Designing a minibinder against nucleoid-associated protein Q361_10911

The target was nucleoid-associated protein Q361_10911 from Flavobacterium croceum.

Target sequence: MFGDIMGMMGKLKEAQQKIEDTKNRLHTVLIDENSHDNLVQITVTASRTIKNITIDDRLLQDKEMLEDYLITTLNKALDRAEKISETELAAVAKEGMPSIPGMDMFR

Starting binder sequence: NSDDDDDEERAADRLQLKVFDVKVEVAKELERLMKNPSASNRRRVERALRKLRRVVRDASGNPHLAKIIRQARQFIRLVEAVMDELQ

Modelled complex:
């Protein structure tokens, strides 16, 4: 009983370390997103930090259109970043989850 | 390959991460209680267990999480047994 719980707690600590390592790596994973016509290009990290915005000069003529392009493209980039980080973190957590003898949590 | 399947997988990923996070919280509070038994530390474990039970209940309807939920319930029972041993 106490040995079982101590073993589980040790495995959870190991998995938490892997989660933290993955979070640190996600800060460096770059995601490029474009508006449908490539007039706006945005780069974000998988940790949802905006790294770069490139705007085609044609949009500088129409402030409202530029604002709409930015909102749409940014939200798309941030959604992709969230999906990537959630998928990566969930996979690491699943691999590191303690198992009961005879159980196959990854198969 | 539909949008519904992708949304369901994302929801499962979020719930799996939440179950994991709360299991870690329970483990930390239990470790504290084992090092320094007290009514206060016991109450901290009990509060974390209530949170874990709630998260497991909320995740129970998701077929992608059946194994995760079964393992979380086993963890809860083990923590409860340890708590009973410690008083």
């Amino acid at each position: 009983m106490f040995g079982d719980i101590m073993g589980m707690m040790g495995k959870l600590k190991e998995a938490q370390q892997k989660i933290e390592d993955t979070k640190n790596r996600l800060h460096t994973v770059l995601i490029d997103e474009n508006s449908h016509d490539n007039l706006v290009q945005i780069t974000v990290t998988a940790s949802r930090t905006i790294k770069n915005i490139t705007i085609d000069d044609r949009l500088l003529q129409d402030k409202e259109m530029l604002e709409d392009y930015l909102i749409t493209t940014l939200n798309k980039a941030l959604d992709r970043a969230e999906k990537i980080s959630e998928t990566e973190l969930a996979a690491v957590a699943k691999e590191g989850m303690p198992s009961i003898p005879g159980m196959d949590m990854f198969r | 390959n539909s949008d519904d399947d992708d949304d369901e997988e994302r929801a499962a990923d979020r719930l799996q991460l939440k179950v994991f996070d709360v299991k870690v919280e329970v483990a930390k509070e239990l470790e504290r209680l084992m090092k320094n038994p007290s009514a206060s530390n016991r109450r901290r474990v009990e509060r974390a267990l209530r949170k874990l039970r709630r998260v497991v209940r909320d995740a129970s309807g998701n077929p992608h999480l059946a194994k995760i939920i079964r393992q979380a319930r086993q963890f809860i029972r083990l923590v409860e047994a340890v708590m009973d041993e410690l008083q």

Nothing here was measured: the structures, and the gain or loss assigned to each sequence change, were all inferred from a structure prediction model's own judgement of the interface.

The first candidate carried Asp13Pro. Asp13 sits in the binder's first helix, where it packed against Ala90 of the target. Owing to Asp13Pro, the complex was predicted to stay intact, about as before, so the working design kept Asp13. Pro13 rested on the target's Glu86 and Thr87 instead, while the binder's Arg10 lost its salt bridges with Glu82 and Glu86 and its packing on Lys83. The new packing may have made up for those losses.

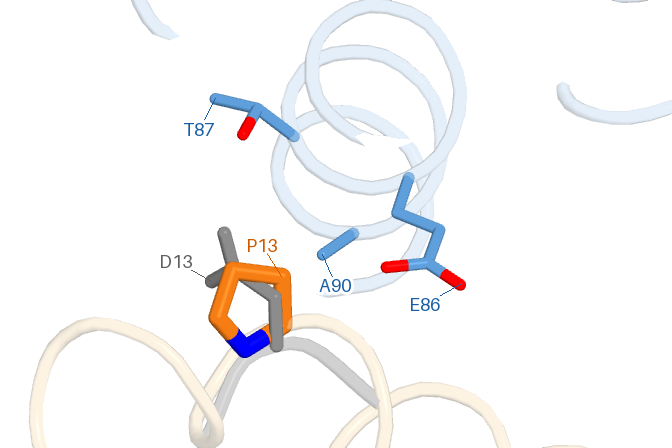
Close-up of Asp13Pro, with the old side chain in gray, the new one in orange and the target's Glu86, Thr87 and Ala90 in blue. Throughout, dashed lines are the polar contacts of just the one model drawn; the text goes by what most predictions agree on, which may be fewer bonds.

The next candidate was Gln74Gly. Gln74, in the binder's third helix, made only light contact with the target's Met103. If Gln74Gly is made, the binder is expected to bind the target about equally well; the working design stayed unchanged. Gly74 lay lightly against Met103 and Phe106. Nearby, Val82 gained packing on the target's Met1 as Ala81 lost it, and Glu31 came away from Met9. The likely reason for so little change is that the glutamine side chain had been doing little here.

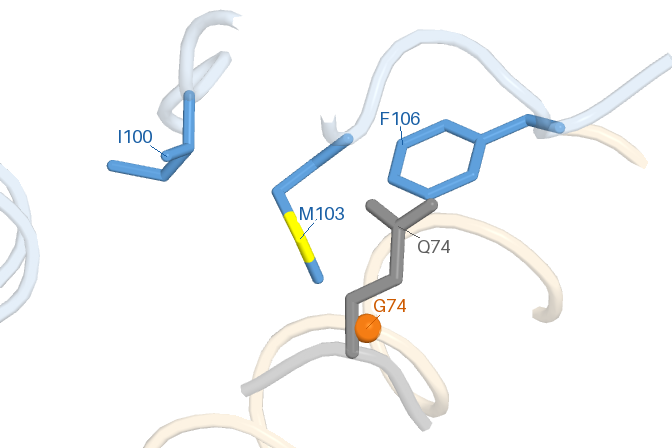
Close-up of Gln74Gly, with the target's Ile100, Met103 and Phe106.

Three replacements then came together: Leu17Ile + Ala27Ser + Gln71Lys. In the first helix, Leu17 packed on the target's Leu89 and Ala90, and Ala27 grazed Met9 and Leu12. In the third, Gln71 lay loosely along Met97, Pro98 and Ser99. Here the three replacements were predicted to raise binding, and all were carried into the working design. Ile17 kept its old contacts and added Glu86, Ser27 touched what Ala27 had, and Lys71 packed on Ser99 and hydrogen-bonded to the backbone of Met97. That hydrogen bond is the clearest new contact, but the credit cannot be divided among the three.

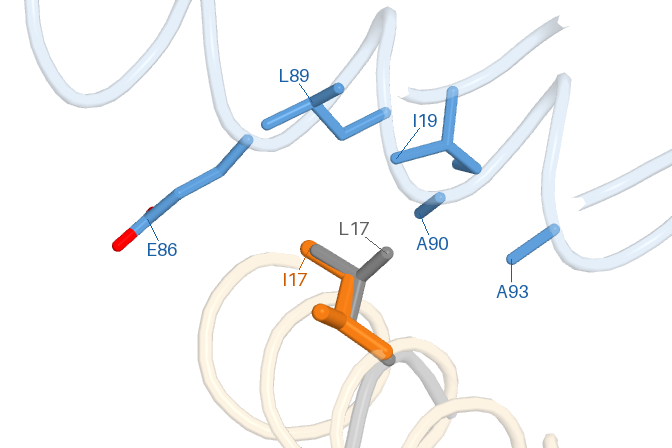
Close-up of Leu17Ile, with the target's Ile19, Glu86, Leu89, Ala90 and Ala93.

Arg77Tyr was made next. Arg77, in the third helix, had no steady contact with the target. Owing to Arg77Tyr, the complex was predicted to weaken, and Arg77 was retained. Tyr77 found no steady partner either, and the binder's Asp13 and Ile17 no longer packed on Glu86. A bulky ring with nothing to rest on may be a burden here, though the contacts do not settle the matter.

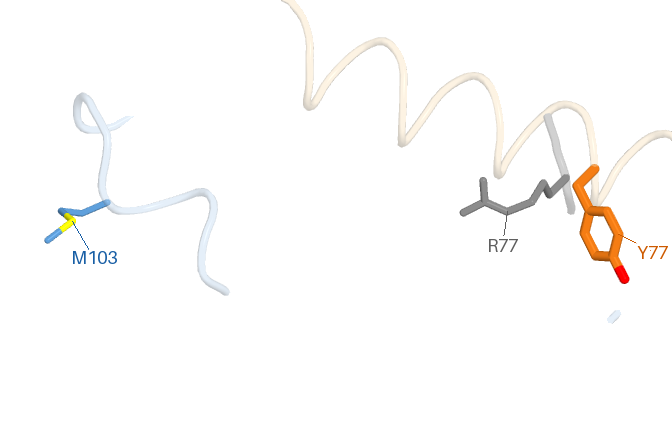
Close-up of Arg77Tyr, with the target's Met103.

The following candidate tested Val82Ile. Val82, also in the third helix, packed on Met1, Phe2 and Ile5 of the target. If Val82Ile is made, the binder is expected to bind the target worse, so valine stayed. Ile82 touched the same three residues, so the contacts do not explain the drop. The slightly larger side chain may be a tighter fit among them.

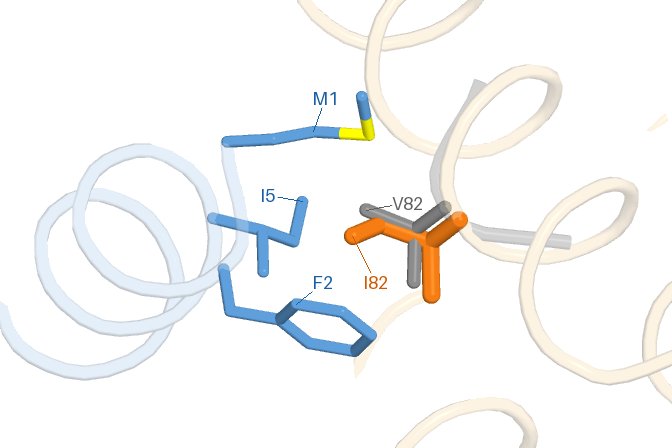
Close-up of Val82Ile, with the target's Met1, Phe2 and Ile5.

Leu30Tyr + Arg70Phe + Lys71Arg followed. Leu30, in the first helix, packed on the target's Ile5. In the third helix, Arg70 had no steady contact, while Lys71 held the backbone of Met97 and packed on Ser99. Here the three replacements were predicted to lower binding by a wide margin, and none was kept. The model could not place this binder on the target with any confidence, so there are no new contacts to read. Exchanging greasy Leu30 for a larger, more polar tyrosine may have contributed, but the three effects cannot be separated.

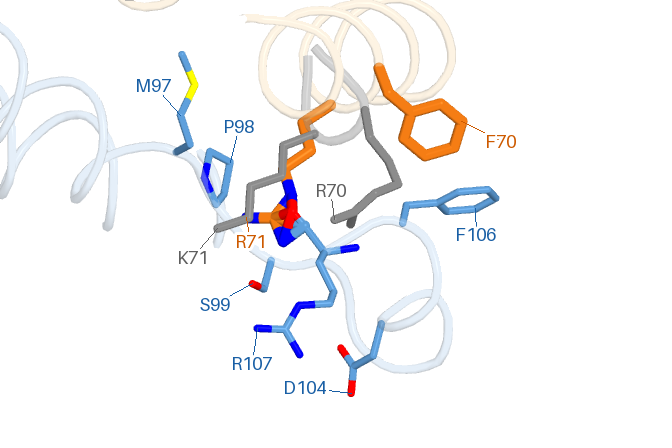
Close-up of Lys71Arg and Arg70Phe, with the target's Met97, Pro98, Ser99, Asp104, Phe106 and Arg107.

Arg10Leu + Met34Tyr came next, both in the first helix. Arg10 formed salt bridges with the target's Asp79, Glu82 and Glu86 and packed on Lys83; Met34 packed on Met6. Owing to the pair, the complex was predicted to weaken severely, and the working design kept Arg10 and Met34. Leu10 packed only on Glu86, and Tyr34 moved from Met6 to Phe2. Ser27 gained packing on Met9, while Lys23 lost Leu12. An uncharged leucine cannot answer three acidic residues, which probably accounts for part of the loss; the share due to Tyr34 is unknown.

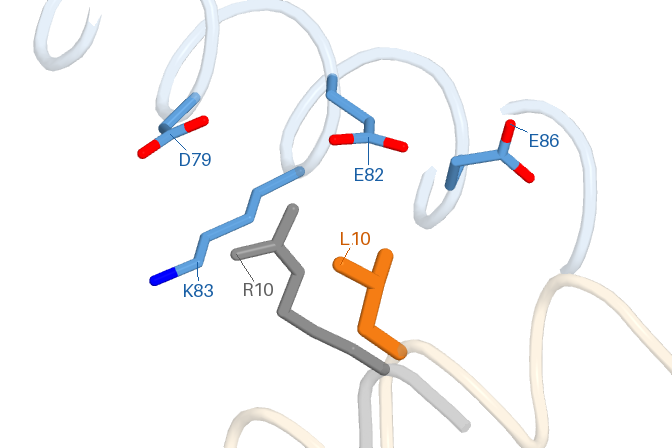
Close-up of Arg10Leu, with the target's Asp79, Glu82, Lys83 and Glu86.

Ala81Lys was a single replacement in the third helix, where Ala81 packed on the target's Met1. If Ala81Lys is made, the binder is expected to bind the target about equally well, and alanine stayed in place. Lys81 also packed on Met1. The carbon chain of a lysine can lie against a methionine much as a small greasy residue does, which may be why little changed.

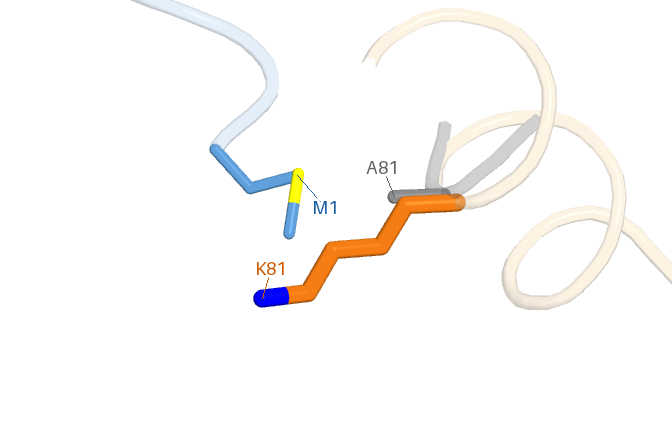
Close-up of Ala81Lys, with the target's Met1.

The candidate after that was Gln16Ile. The binder's Gln16, in the first helix, packed on Ala90 and Lys94 of the target. Here Gln16Ile was predicted to raise binding, and Ile16 joined the working design. It packed on the same two residues. The probable gain is in character: a greasy side chain suits Ala90 and the carbon chain of Lys94 better than a polar amide does.

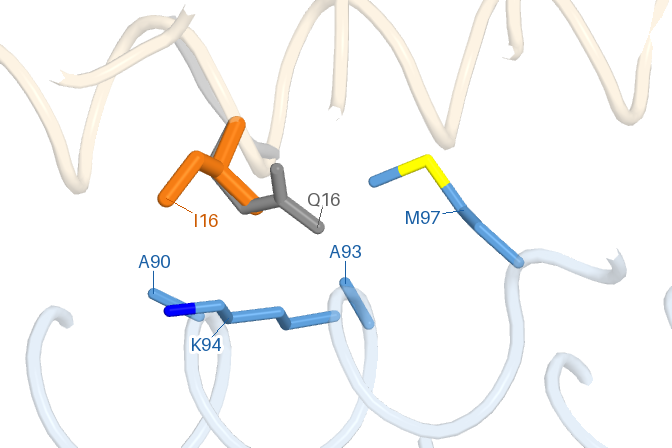
Close-up of Gln16Ile, with the target's Ala90, Ala93, Lys94 and Met97.

Asp13Tyr + Leu78Phe came as a pair. Asp13 packed on the target's Ala90, and Leu78, in the third helix, packed on Met1, Asp4 and Ile5. Owing to the pair, the complex was predicted to weaken severely, and neither ring was kept. Tyr13 reached Glu86, Thr87 and Ala90, while Phe78 gave up Met1 for Ile100. Lys28 gained a hydrogen bond to the target's Gln16 and Met34 gained Ile5, but Ile17 lost Glu86 and Phe75 lost Ile5. Two large rings may have pushed their neighbours out of place; which mattered more is not known.

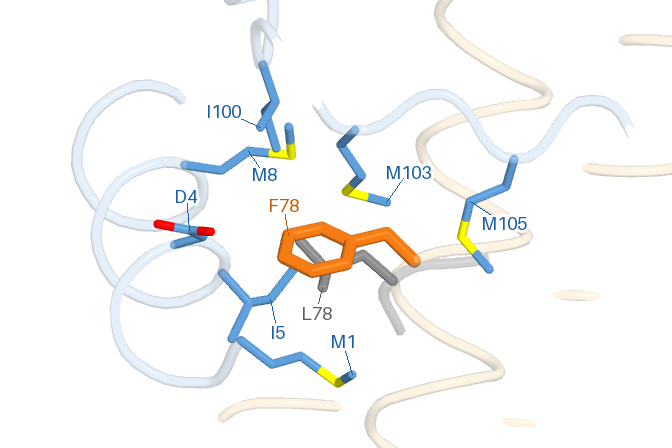
Close-up of Leu78Phe, with the target's Met1, Asp4, Ile5, Met8, Ile100, Met103 and Met105.

Asp13His + Arg70Ala returned to position 13. Asp13 still packed on the target's Ala90, and Arg70 only brushed Arg107. If both replacements are made, the binder is expected to bind the target about equally well, and neither was adopted. His13 touched Glu86, Thr87 and Ala90, and Ala70 touched nothing steadily. Lys23 gained Met97 and Ile68 gained Lys94. Removing Arg70 probably cost little because its neighbour, Arg107, carries the same charge.

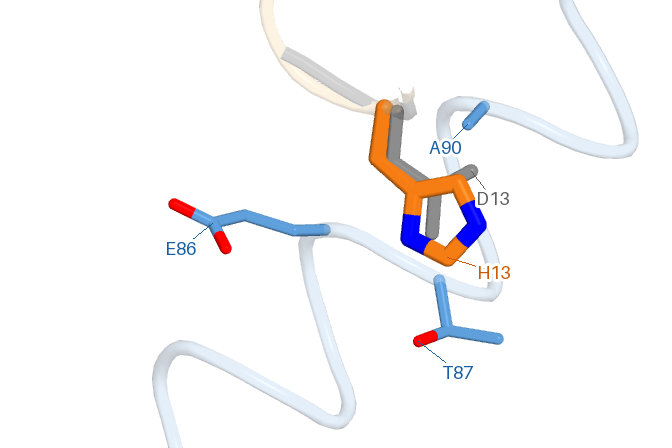
Close-up of Asp13His, with the target's Glu86, Thr87 and Ala90.

Ile16Met + Ile17Leu + Ile69Val altered three isoleucines. Ile16 packed on the target's Ala90 and Lys94, Ile17 on Glu86, Leu89 and Ala90, and Ile69, in the third helix, on nothing steady. Here the trio was predicted to lower binding greatly, and all three isoleucines stayed. Met16 kept both contacts, Leu17 lost only Glu86, Val69 still had none, and Gln74 gained Asp104. Such small shifts do not explain so large a fall. The branched shape of isoleucine may matter at 16 and 17, but this candidate cannot show it.

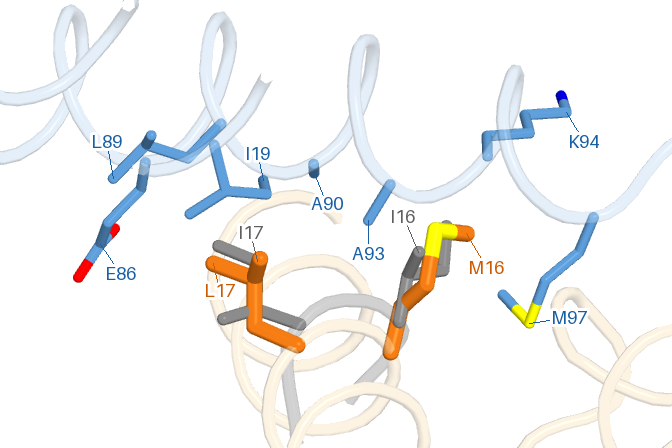
Close-up of Ile17Leu and Ile16Met, with the target's Ile19, Glu86, Leu89, Ala90, Ala93, Lys94 and Met97.

Arg14Thr + Ser27Tyr changed two first-helix positions. Arg14 packed on the target's Glu86 and formed a salt bridge with it; Ser27 lay lightly by Met9 and Leu12. Owing to the pair, the complex was predicted to weaken severely, so Arg14 and Ser27 remained. Thr14 hardly met Glu86, whereas Tyr27 packed on Met9, Leu12 and Lys13 and hydrogen-bonded to the target's Gln16. As contact at 27 increased, the lost charge pairing at 14 is the likelier cause, though the bulk of Tyr27 is not cleared.

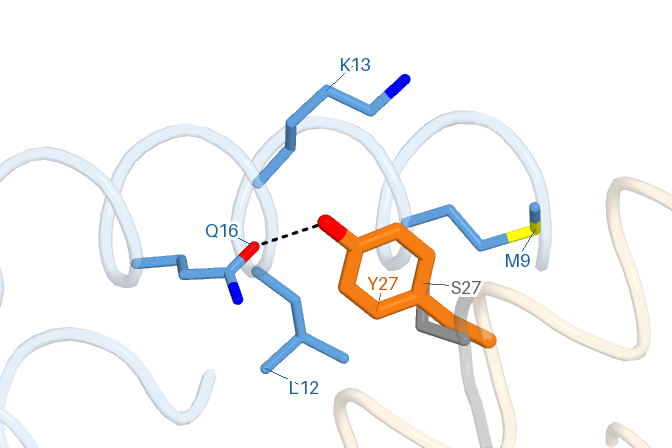
Close-up of Ser27Tyr, with the target's Met9, Leu12, Lys13 and Gln16.

Arg77Ser + Leu78His was tried next in the third helix. Arg77 had no steady contact, and Leu78 packed on the target's Met1, Asp4 and Ile5. If both are made, the binder is expected to bind the target about equally well; the working design did not change. Ser77 made no steady contact, and His78 packed on Asp4 and Met8. Lys23 gained Met97, while Met34 lost Phe2 and Val82 lost Met1. Histidine beside acidic Asp4 may partly repay the greasy contact given up.

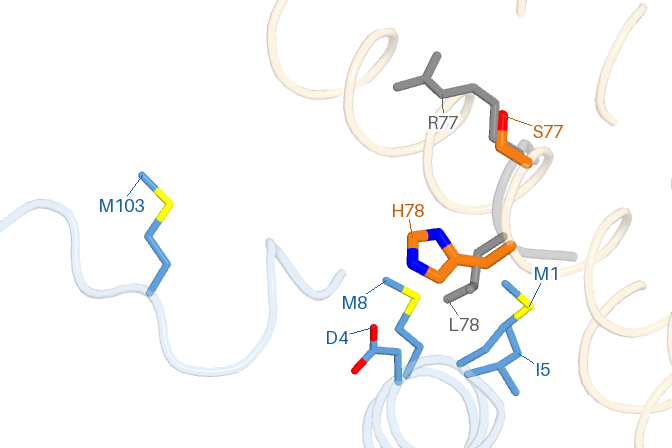
Close-up of Leu78His and Arg77Ser, with the target's Met1, Asp4, Ile5, Met8 and Met103.

Lys23Ser + Arg43Ala followed. Lys23, in the first helix, packed on the target's Leu12; Arg43, in the second helix, had no steady contact. Here the pair was predicted to raise binding, and both replacements entered the working design. Ser23 packed on Leu12 and Met97. Leu30 gained Met9, Lys71 gained packing on Met97, and Gln74 hydrogen-bonded to the backbone of Ile100, while Phe20 lost Met97. A small serine may let the surrounding residues settle more closely, but any share due to Ala43 was not isolated.

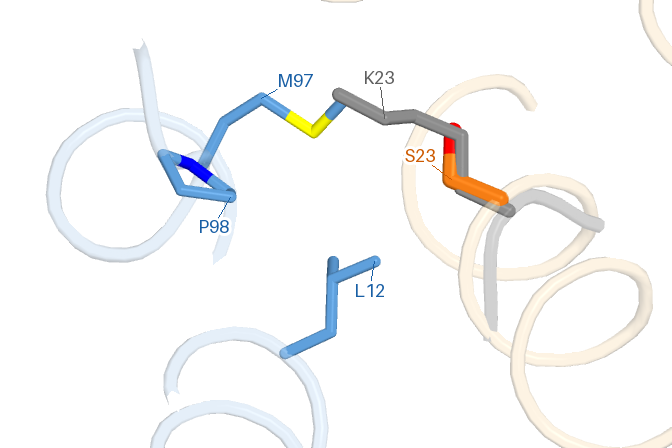
Close-up of Lys23Ser, with the target's Leu12, Met97 and Pro98.

Ala81Ile went back to position 81, where alanine now only grazed the target's Met1. Owing to Ala81Ile, the complex was predicted to stay intact, about as before, and Ala81 was kept. Ile81 packed firmly on Met1, but Val82 lost Met1, and Glu85 and Leu86 lost Phe2. The gain and the losses probably cancelled.

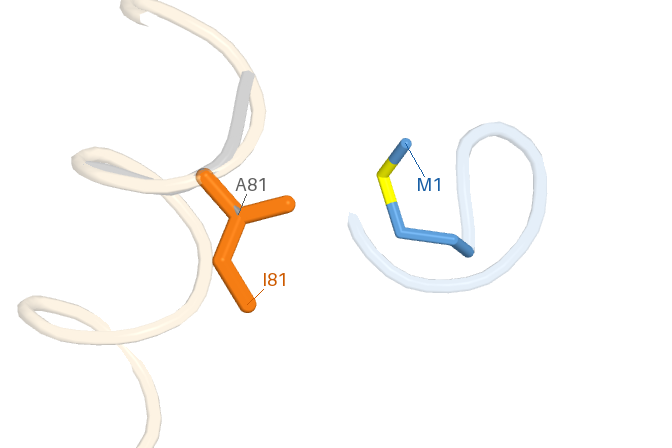
Close-up of Ala81Ile, with the target's Met1.

The overall best was therefore the working design as it stood after Lys23Ser + Arg43Ala, carrying Gln16Ile, Leu17Ile, Lys23Ser, Ala27Ser, Arg43Ala and Gln71Lys. It was predicted to bind far better than the starting binder.

Final binder sequence: NSDDDDDEERAADRLIIKVFDVSVEVSKELERLMKNPSASNRARVERALRKLRRVVRDASGNPHLAKIIRKARQFIRLVEAVMDELQ

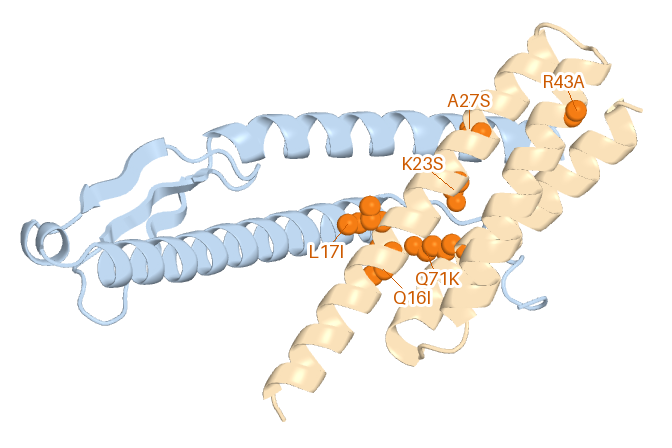
The whole final complex, with the target in pale blue, the binder in pale orange and the side chains that differ from the start as orange spheres.

The predictions favor a binder whose first helix meets the target with charge at one end and grease along the rest. Arg10 and Arg14 face Asp79, Glu82 and Glu86, and both candidates that removed one of these arginines fell far, each alongside a second change. Asp6 pairs with Lys83 but was never varied. Position 16 favors isoleucine over glutamine, the best isolated gain, and isoleucine at 17 appears in every improved design. Phe20, also untested, fills a greasy pocket formed by Leu12, Ala15, Ile19 and Ala93. Small serines at 23 and 27 look suitable, though each arrived with other changes.

On the third helix, Lys71 suits the backbone at Met97, and valine is preferred to isoleucine at 82, beside Met1, Phe2 and Ile5. Leu78 serves well near Asp4 and Ile5, though histidine was tolerated there. Positions 13 and 81 accept several side chains with little predicted effect.

What the predictions most advise against is adding tyrosine or phenylalanine: every candidate that did so fell, at positions 13, 27, 30, 34, 70, 77 and 78. Only Tyr77 was tested alone, so the others remain under suspicion rather than proven harmful.